Fitting a nanobody to a ClpX-type ZB domain-containing protein

The surface this nanobody covers is mostly loops, with a few stretches of helix and a short piece of strand. It belongs to a ClpX-type ZB domain-containing protein, and it mixes acidic side chains with aromatic rings and valines. All structures and outcomes here are computed predictions that have not been checked by experiment.

The target sequence is: MSDEMKYVECCSHGKQQATFVCQHIIQTLRDGQPRGFWSAEPEPGDTRPDSWCSECEDKVTSTGGEWNDESEAFAGVTLLCGACYDRAKEINGLT

The starting nanobody is: QVQLVETGGGLVQPGGSLRLSCTASGFTGYPYYDNWVRQAPGKGLEWLSRILYNGKSIKYADSVKGRFTISRDNAKNTLYLQMNSLQPDDTAVYFCARERKTFRGYPGEYSSWGQGTQVTVSS

In silico complex, binder last:
Amino acid sequence: MSDEMKYVECCSHGKQQATFVCQHIIQTLRDGQPRGFWSAEPEPGDTRPDSWCSECEDKVTSTGGEWNDESEAFAGVTLLCGACYDRAKEINGLT
Amino acid sequence: QVQLVETGGGLVQPGGSLRLSCTASGFTGYPYYDNWVRQAPGKGLEWLSRILYNGKSIKYADSVKGRFTISRDNAKNTLYLQMNSLQPDDTAVYFCARERKTFRGYPGEYSSWGQGTQVTVSS
């Protein structure tokens, strides 16, 4: 598998490295409402692993315990730039 | 880093039962699945069962459904496999393996493996 970093154009931050996330943790950047923050275990050198909200975690559990077509469609899996990821993590991880 | 250690293997007669244990040391703080996998002599790896870290999702391979039961005791950080109605074809090295939980676009691979415990079913 390629080690190439993924990049996206972020309207607030320009071109940046990117990570797959659920759509719901992105919505927090607009409305300020925490939704929980779940992540895959980081690999060495990976500071921004794939991440999703608590509702998505519940959805995965209720549809068989593995990510599948249904649960990924619910999540609306998309790319988020590193700067936005860090902000979303900060807000969504509040307890 | 999580270390996994299996215990409970041994020699049993056909129709017998064994309970395997897999004790984890270390802490990850991330969601995961724990799995049982076996390797019979001269064969490849065969996945048997998986349990979500909180116990709320369990799957079995058809070959063991109804005879094997996966469970965990989170206070002891220990995974179990209860094996009943054992037959000679169940003879194998049994491994516990921890699997990262992530989106399918990057399929989970086992992040940690135990060293395995031998189960031999023979008269």

Numbering runs sequentially along each chain, without an antibody scheme. Every swap is in the binder, whose three binding loops are CDR1, CDR2 and CDR3. Each mutant is built on the running best, initially the starting design, and its swaps are kept only if it takes over that role.

With arginine in place of Tyr30 and glycine in place of Arg104, how does the binder compare? It is predicted to bind worse. Tyr30 in CDR1 lies along target residues Ser39 to Pro42, while Arg104 in CDR3 forms salt bridges with target Asp69 and Glu72. Glycine cannot make those bridges, a plausible cost, but the mutant has no reliable modelled position to confirm it.

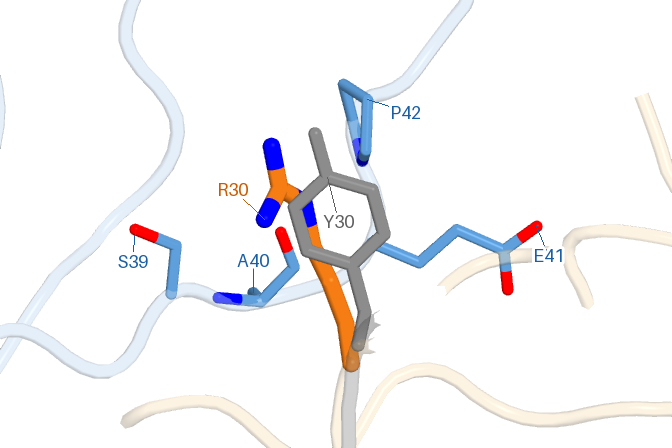
Arginine in place of Tyr30 beside target Ser39 to Pro42, with the old side chain gray, the new one orange and the target's residues blue. Here and below, any dashes link polar atoms that lie close in one sampled model; the discussion ignores those that don't recur across predictions.

Is histidine in place of Tyr30, with valine in place of Tyr53, worth pursuing? No, predicted binding is weaker. Tyr53 in CDR2 rests against target Trp38. Both swaps shrink a contacting side chain, which may cost packing, though the new complex is too uncertain to tell.

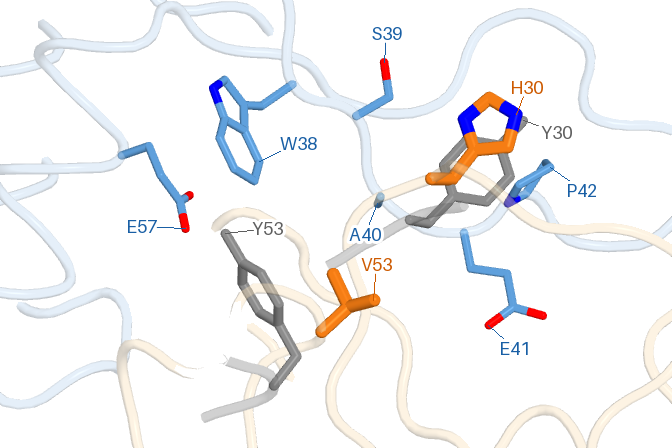
Histidine in place of Tyr30 and valine in place of Tyr53, with target Trp38 to Pro42 and Glu57.

Should tyrosine in place of Lys59, with asparagine in place of Arg104, be avoided? Yes, binding is expected to drop. Lys59 in CDR2 pairs with target Glu66, so this mutant removes two positive charges that face acids. That is a likely explanation, although no dependable pose emerges.

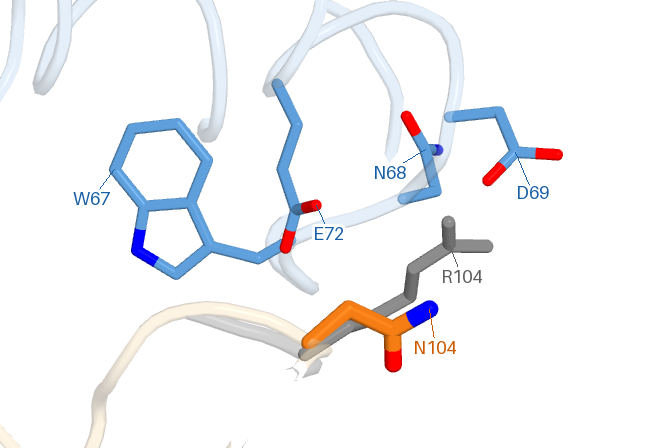
Asparagine in place of Arg104, with target Trp67, Asn68, Asp69 and Glu72.

Is phenylalanine in place of Leu52, with leucine in place of Arg104, harmful or helpful? Harmful, the prediction says. Leu52 in CDR2 only grazes target Thr61, and the mutant's contacts are uncertain. Leucine at 104 lacks arginine's charge, as glycine and asparagine do, which suggests that the charge matters, although each comes with a second swap.

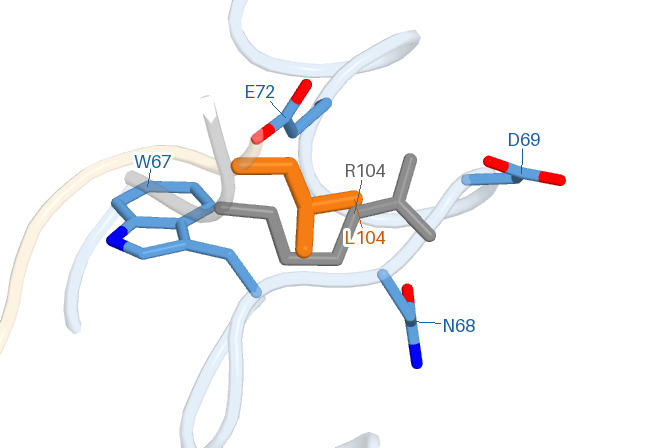
Leucine in place of Arg104, with target Trp67, Asn68, Asp69 and Glu72.

Does asparagine in place of Leu52, with arginine in place of Lys101, improve affinity? Yes, predicted affinity improves greatly, and this becomes the running best. Arg101 in CDR3 keeps lysine's salt bridge to target Glu57, while Asn52 just brushes target Gly65. Elsewhere, binder Phe103 gains a backbone hydrogen bond to target Asp50, and some CDR1 and CDR2 packing is lost. These shifts do not clearly explain so large a gain, and neither swap can claim it alone.

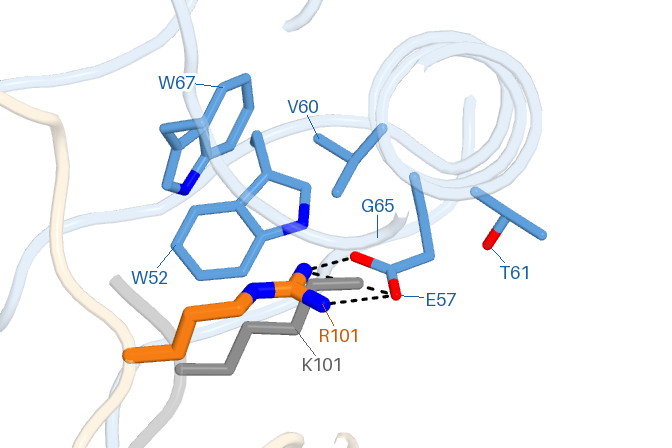
Arginine in place of Lys101, with target Trp52, Glu57, Val60 and Trp67.

If we put valine in place of Thr102 and tryptophan in place of Phe103, do we lose affinity? Yes, computed affinity falls. Phe103 in CDR3 nestles among target Phe20, Val21, Trp52, Trp67 and Val77. Tryptophan reaches additional residues but loses target Phe20 and the backbone hydrogen bond to Asp50, so the larger ring may fit less well. Binder position 102 makes only light contact either way.

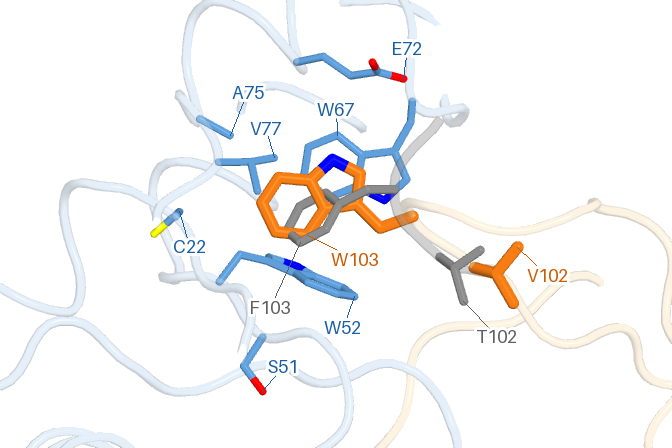
Tryptophan in place of Phe103 and valine in place of Thr102, with target Cys22, Trp52, Trp67 and Val77.

Following arginine in place of Tyr30 and histidine in place of Tyr106, how does binding compare? It is predicted to be better, and both swaps carry forward. Arg30 hydrogen-bonds to the backbone of target Ala40 and still lies against Glu41 and Pro42. His106 in CDR3 keeps tyrosine's contact with target Phe20 and adds a hydrogen bond to Asp50. Either new polar contact could contribute.

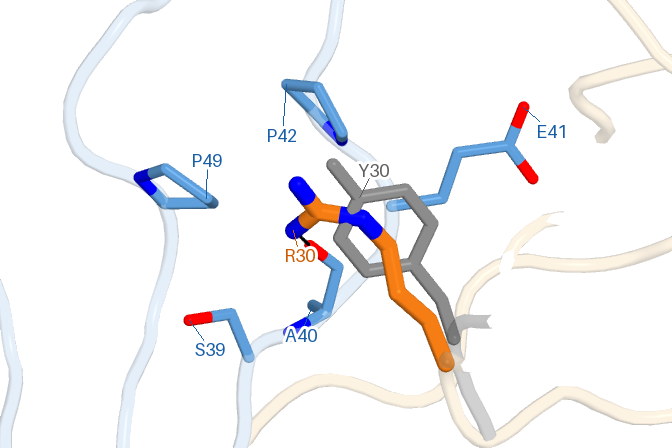
Arginine in place of Tyr30, with target Ser39 to Pro42 and Pro49.

Is the mutant with aspartate in place of His106 worth pursuing? No, it is predicted to bind far worse. Histidine's contacts with target Phe20 and Asp50 vanish, aspartate finds no lasting partner, and neighbouring CDR3 residues lose packing. A negative charge is probably unwelcome near the target's Asp50.

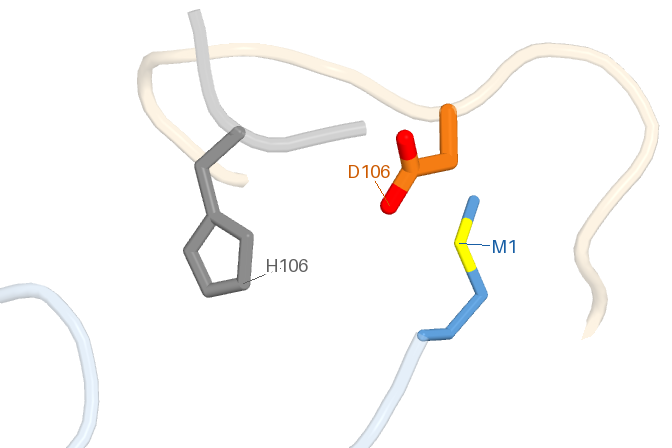
Aspartate in place of His106, with the old binder laid onto the new pose and target Met1 drawn.

Should leucine in place of Asn54 be avoided? No, it boosts predicted binding and joins the running best. Asparagine at this CDR2 position hardly reaches target Thr61, whereas leucine sits against it. A nonpolar side chain plausibly makes better use of threonine's methyl group.

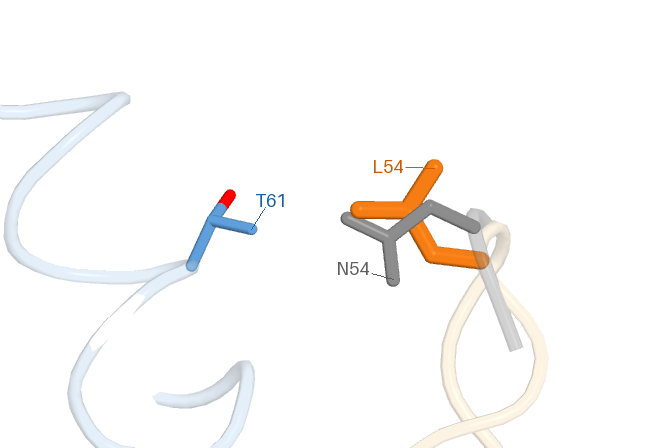
Leucine in place of Asn54, beside target Thr61.

Is tyrosine in place of Arg101 harmful or helpful? It is harmful to the modelled complex. In the running best, Arg101 pairs with target Glu57 and leans on Val60 and Trp67. Tyrosine instead touches target Trp52 and hydrogen-bonds to Glu57, apparently a poor trade for the salt bridge and the earlier packing.

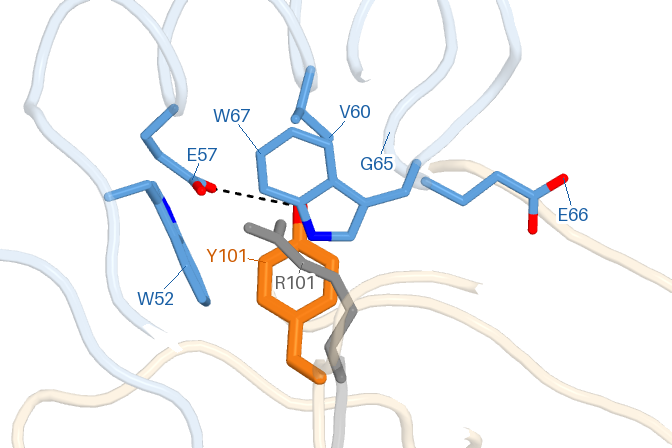
Tyrosine in place of Arg101, with target Trp52, Glu57, Val60 and Trp67.

Does lysine in place of Arg101, with leucine in place of Phe103, improve affinity? No, predicted affinity drops sharply. The mutant cannot be placed on the target with confidence. Lysine keeps the positive charge, whereas leucine gives up the ring that sits among the target's aromatics. That makes leucine a suspect, but this pair cannot separate the two effects.

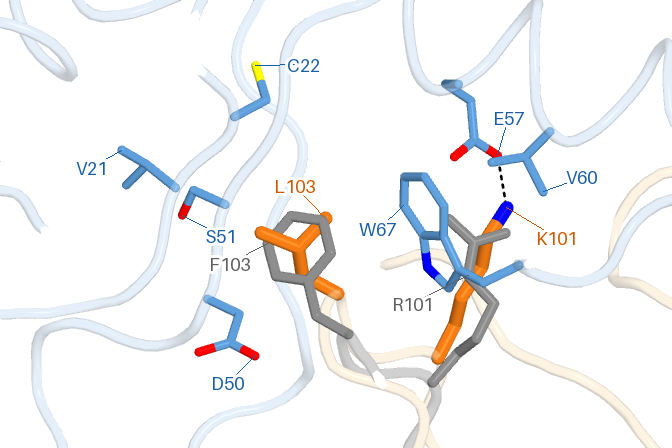
Leucine in place of Phe103 and lysine in place of Arg101, with target Val21, Asp50, Glu57 and Trp67.

With leucine in place of Phe103 and lysine in place of Ser111, do we lose affinity? Yes, the computed loss is large. Ser111 in CDR3 hydrogen-bonds to target Glu41, and the mutant gives no trustworthy pose for comparison. A second steep fall involving Leu103 points to the missing ring, though the long lysine may also interfere.

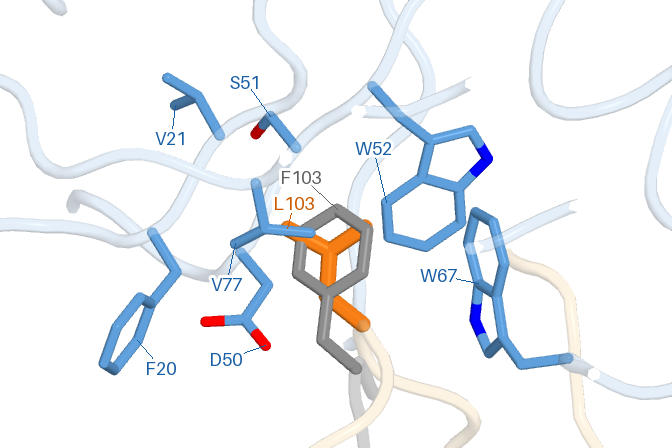
Leucine in place of Phe103, with target Phe20, Val21, Trp52, Trp67 and Val77.

How does alanine in place of Thr28, with asparagine in place of Ser57, compare with the running best? It is expected to bind worse. Thr28 in CDR1 only skims target Glu41, and alanine makes no stable contact. In CDR2, asparagine trades serine's hydrogen bond to target Glu66 for one to the Gly64 backbone, while binder Asn52 loses its bond to target Gly65. The smaller serine may suit this loop better.

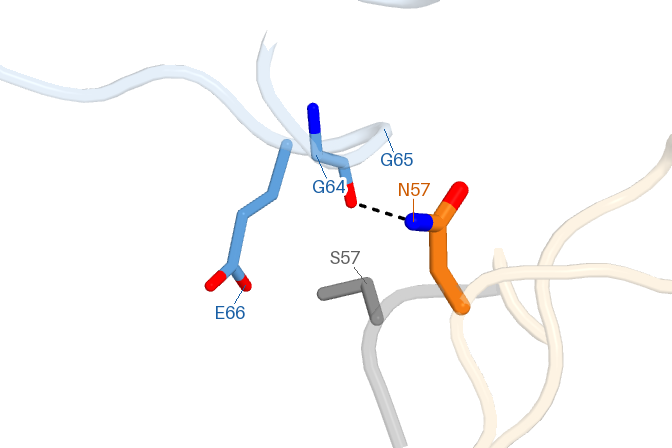
Asparagine in place of Ser57, with target Gly64, Gly65 and Glu66.

Is lysine in place of Tyr33, with asparagine in place of Ser111, worth pursuing? No, predicted binding is much weaker. Tyr33 in CDR1 rests on target Glu66, and Ser111 bonds to target Glu41. Lysine near an acid sounds attractive, but with no credible pose, the contacts cannot say which swap is costly.

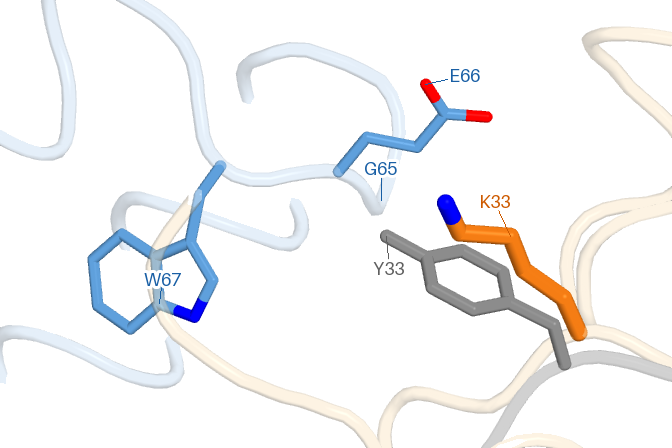
Lysine in place of Tyr33, with target Gly65, Glu66 and Trp67.

Should proline in place of Arg101 be avoided? Yes, modelled binding drops. Proline touches target Ala40 and Trp52 but cannot pair with Glu57, and the binder's Arg100 loses contacts with target Glu41 and Pro42. Both the missing charge and a constrained backbone may contribute.

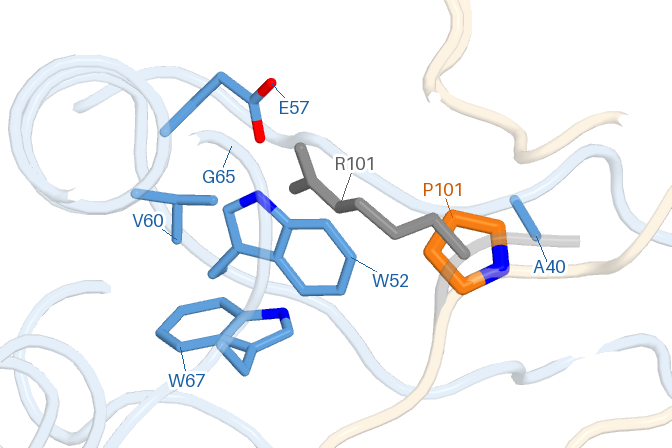
Proline in place of Arg101, with target Ala40, Trp52, Glu57 and Trp67.

Is alanine in place of Pro31, with phenylalanine in place of Arg101, harmful or helpful? It is predicted to be very harmful. Phenylalanine packs broadly, including against target Trp52, Val60 and Trp67, but forfeits the Glu57 salt bridge. In CDR1, Ala31 leaves target Trp38 and makes backbone hydrogen bonds with Ser39 and Glu41, while binder Arg30 loses its hold on target Ala40 to Pro42. The lost charge, the rearranged loop or both could be responsible.

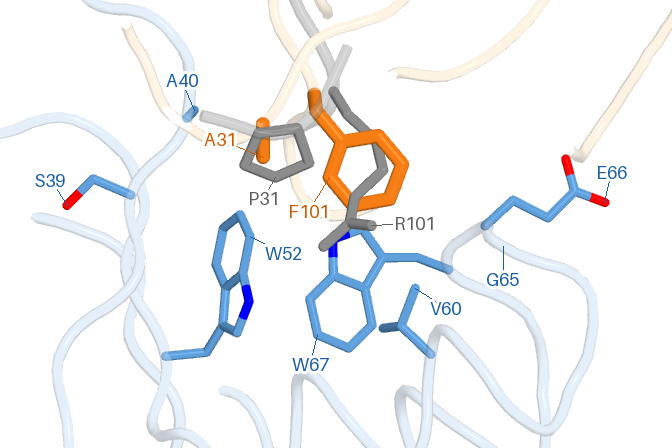
Phenylalanine in place of Arg101 and alanine in place of Pro31, with target Ser39, Trp52, Val60 and Trp67.

The best design overall carries Arg30, Asn52, Leu54, Arg101 and His106. It is predicted to bind far better than the start, with a confidently modelled interface.

Its sequence is: QVQLVETGGGLVQPGGSLRLSCTASGFTGRPYYDNWVRQAPGKGLEWLSRINYLGKSIKYADSVKGRFTISRDNAKNTLYLQMNSLQPDDTAVYFCARERRTFRGHPGEYSSWGQGTQVTVSS

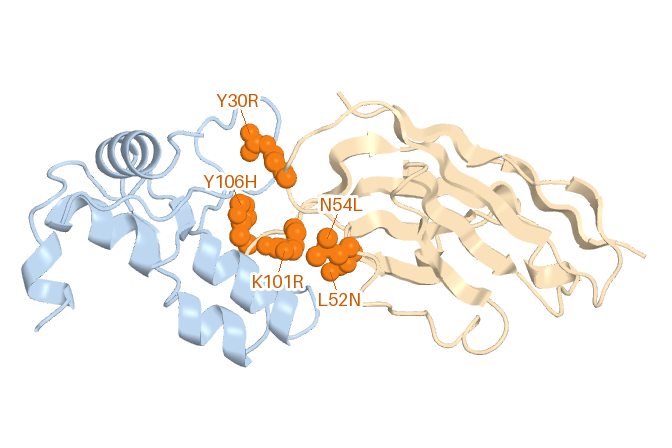
The whole final complex, with the target pale blue, the binder pale orange and the side chains that differ from the start as orange spheres.

For this target, the predictions favor an aromatic anchor flanked by positive charges. In CDR3, that means phenylalanine at 103 among the target's rings and valines, arginine at 101 facing target Glu57, and arginine at 104 facing target Asp69 and Glu72. Around them, they favor histidine at 106 bonding to target Asp50, leucine at 54 against target Thr61, and hydrogen-bonding side chains at 30, 52, 57 and 111 along the target's loops. Only positions 54, 101 and 106 are tested by single swaps, so the other preferences are less certain.

The predictions argue against an acid at 106, uncharged residues at 101 or 104, and either leucine or tryptophan at 103. On this surface, new packing does not appear to make up for a lost salt bridge.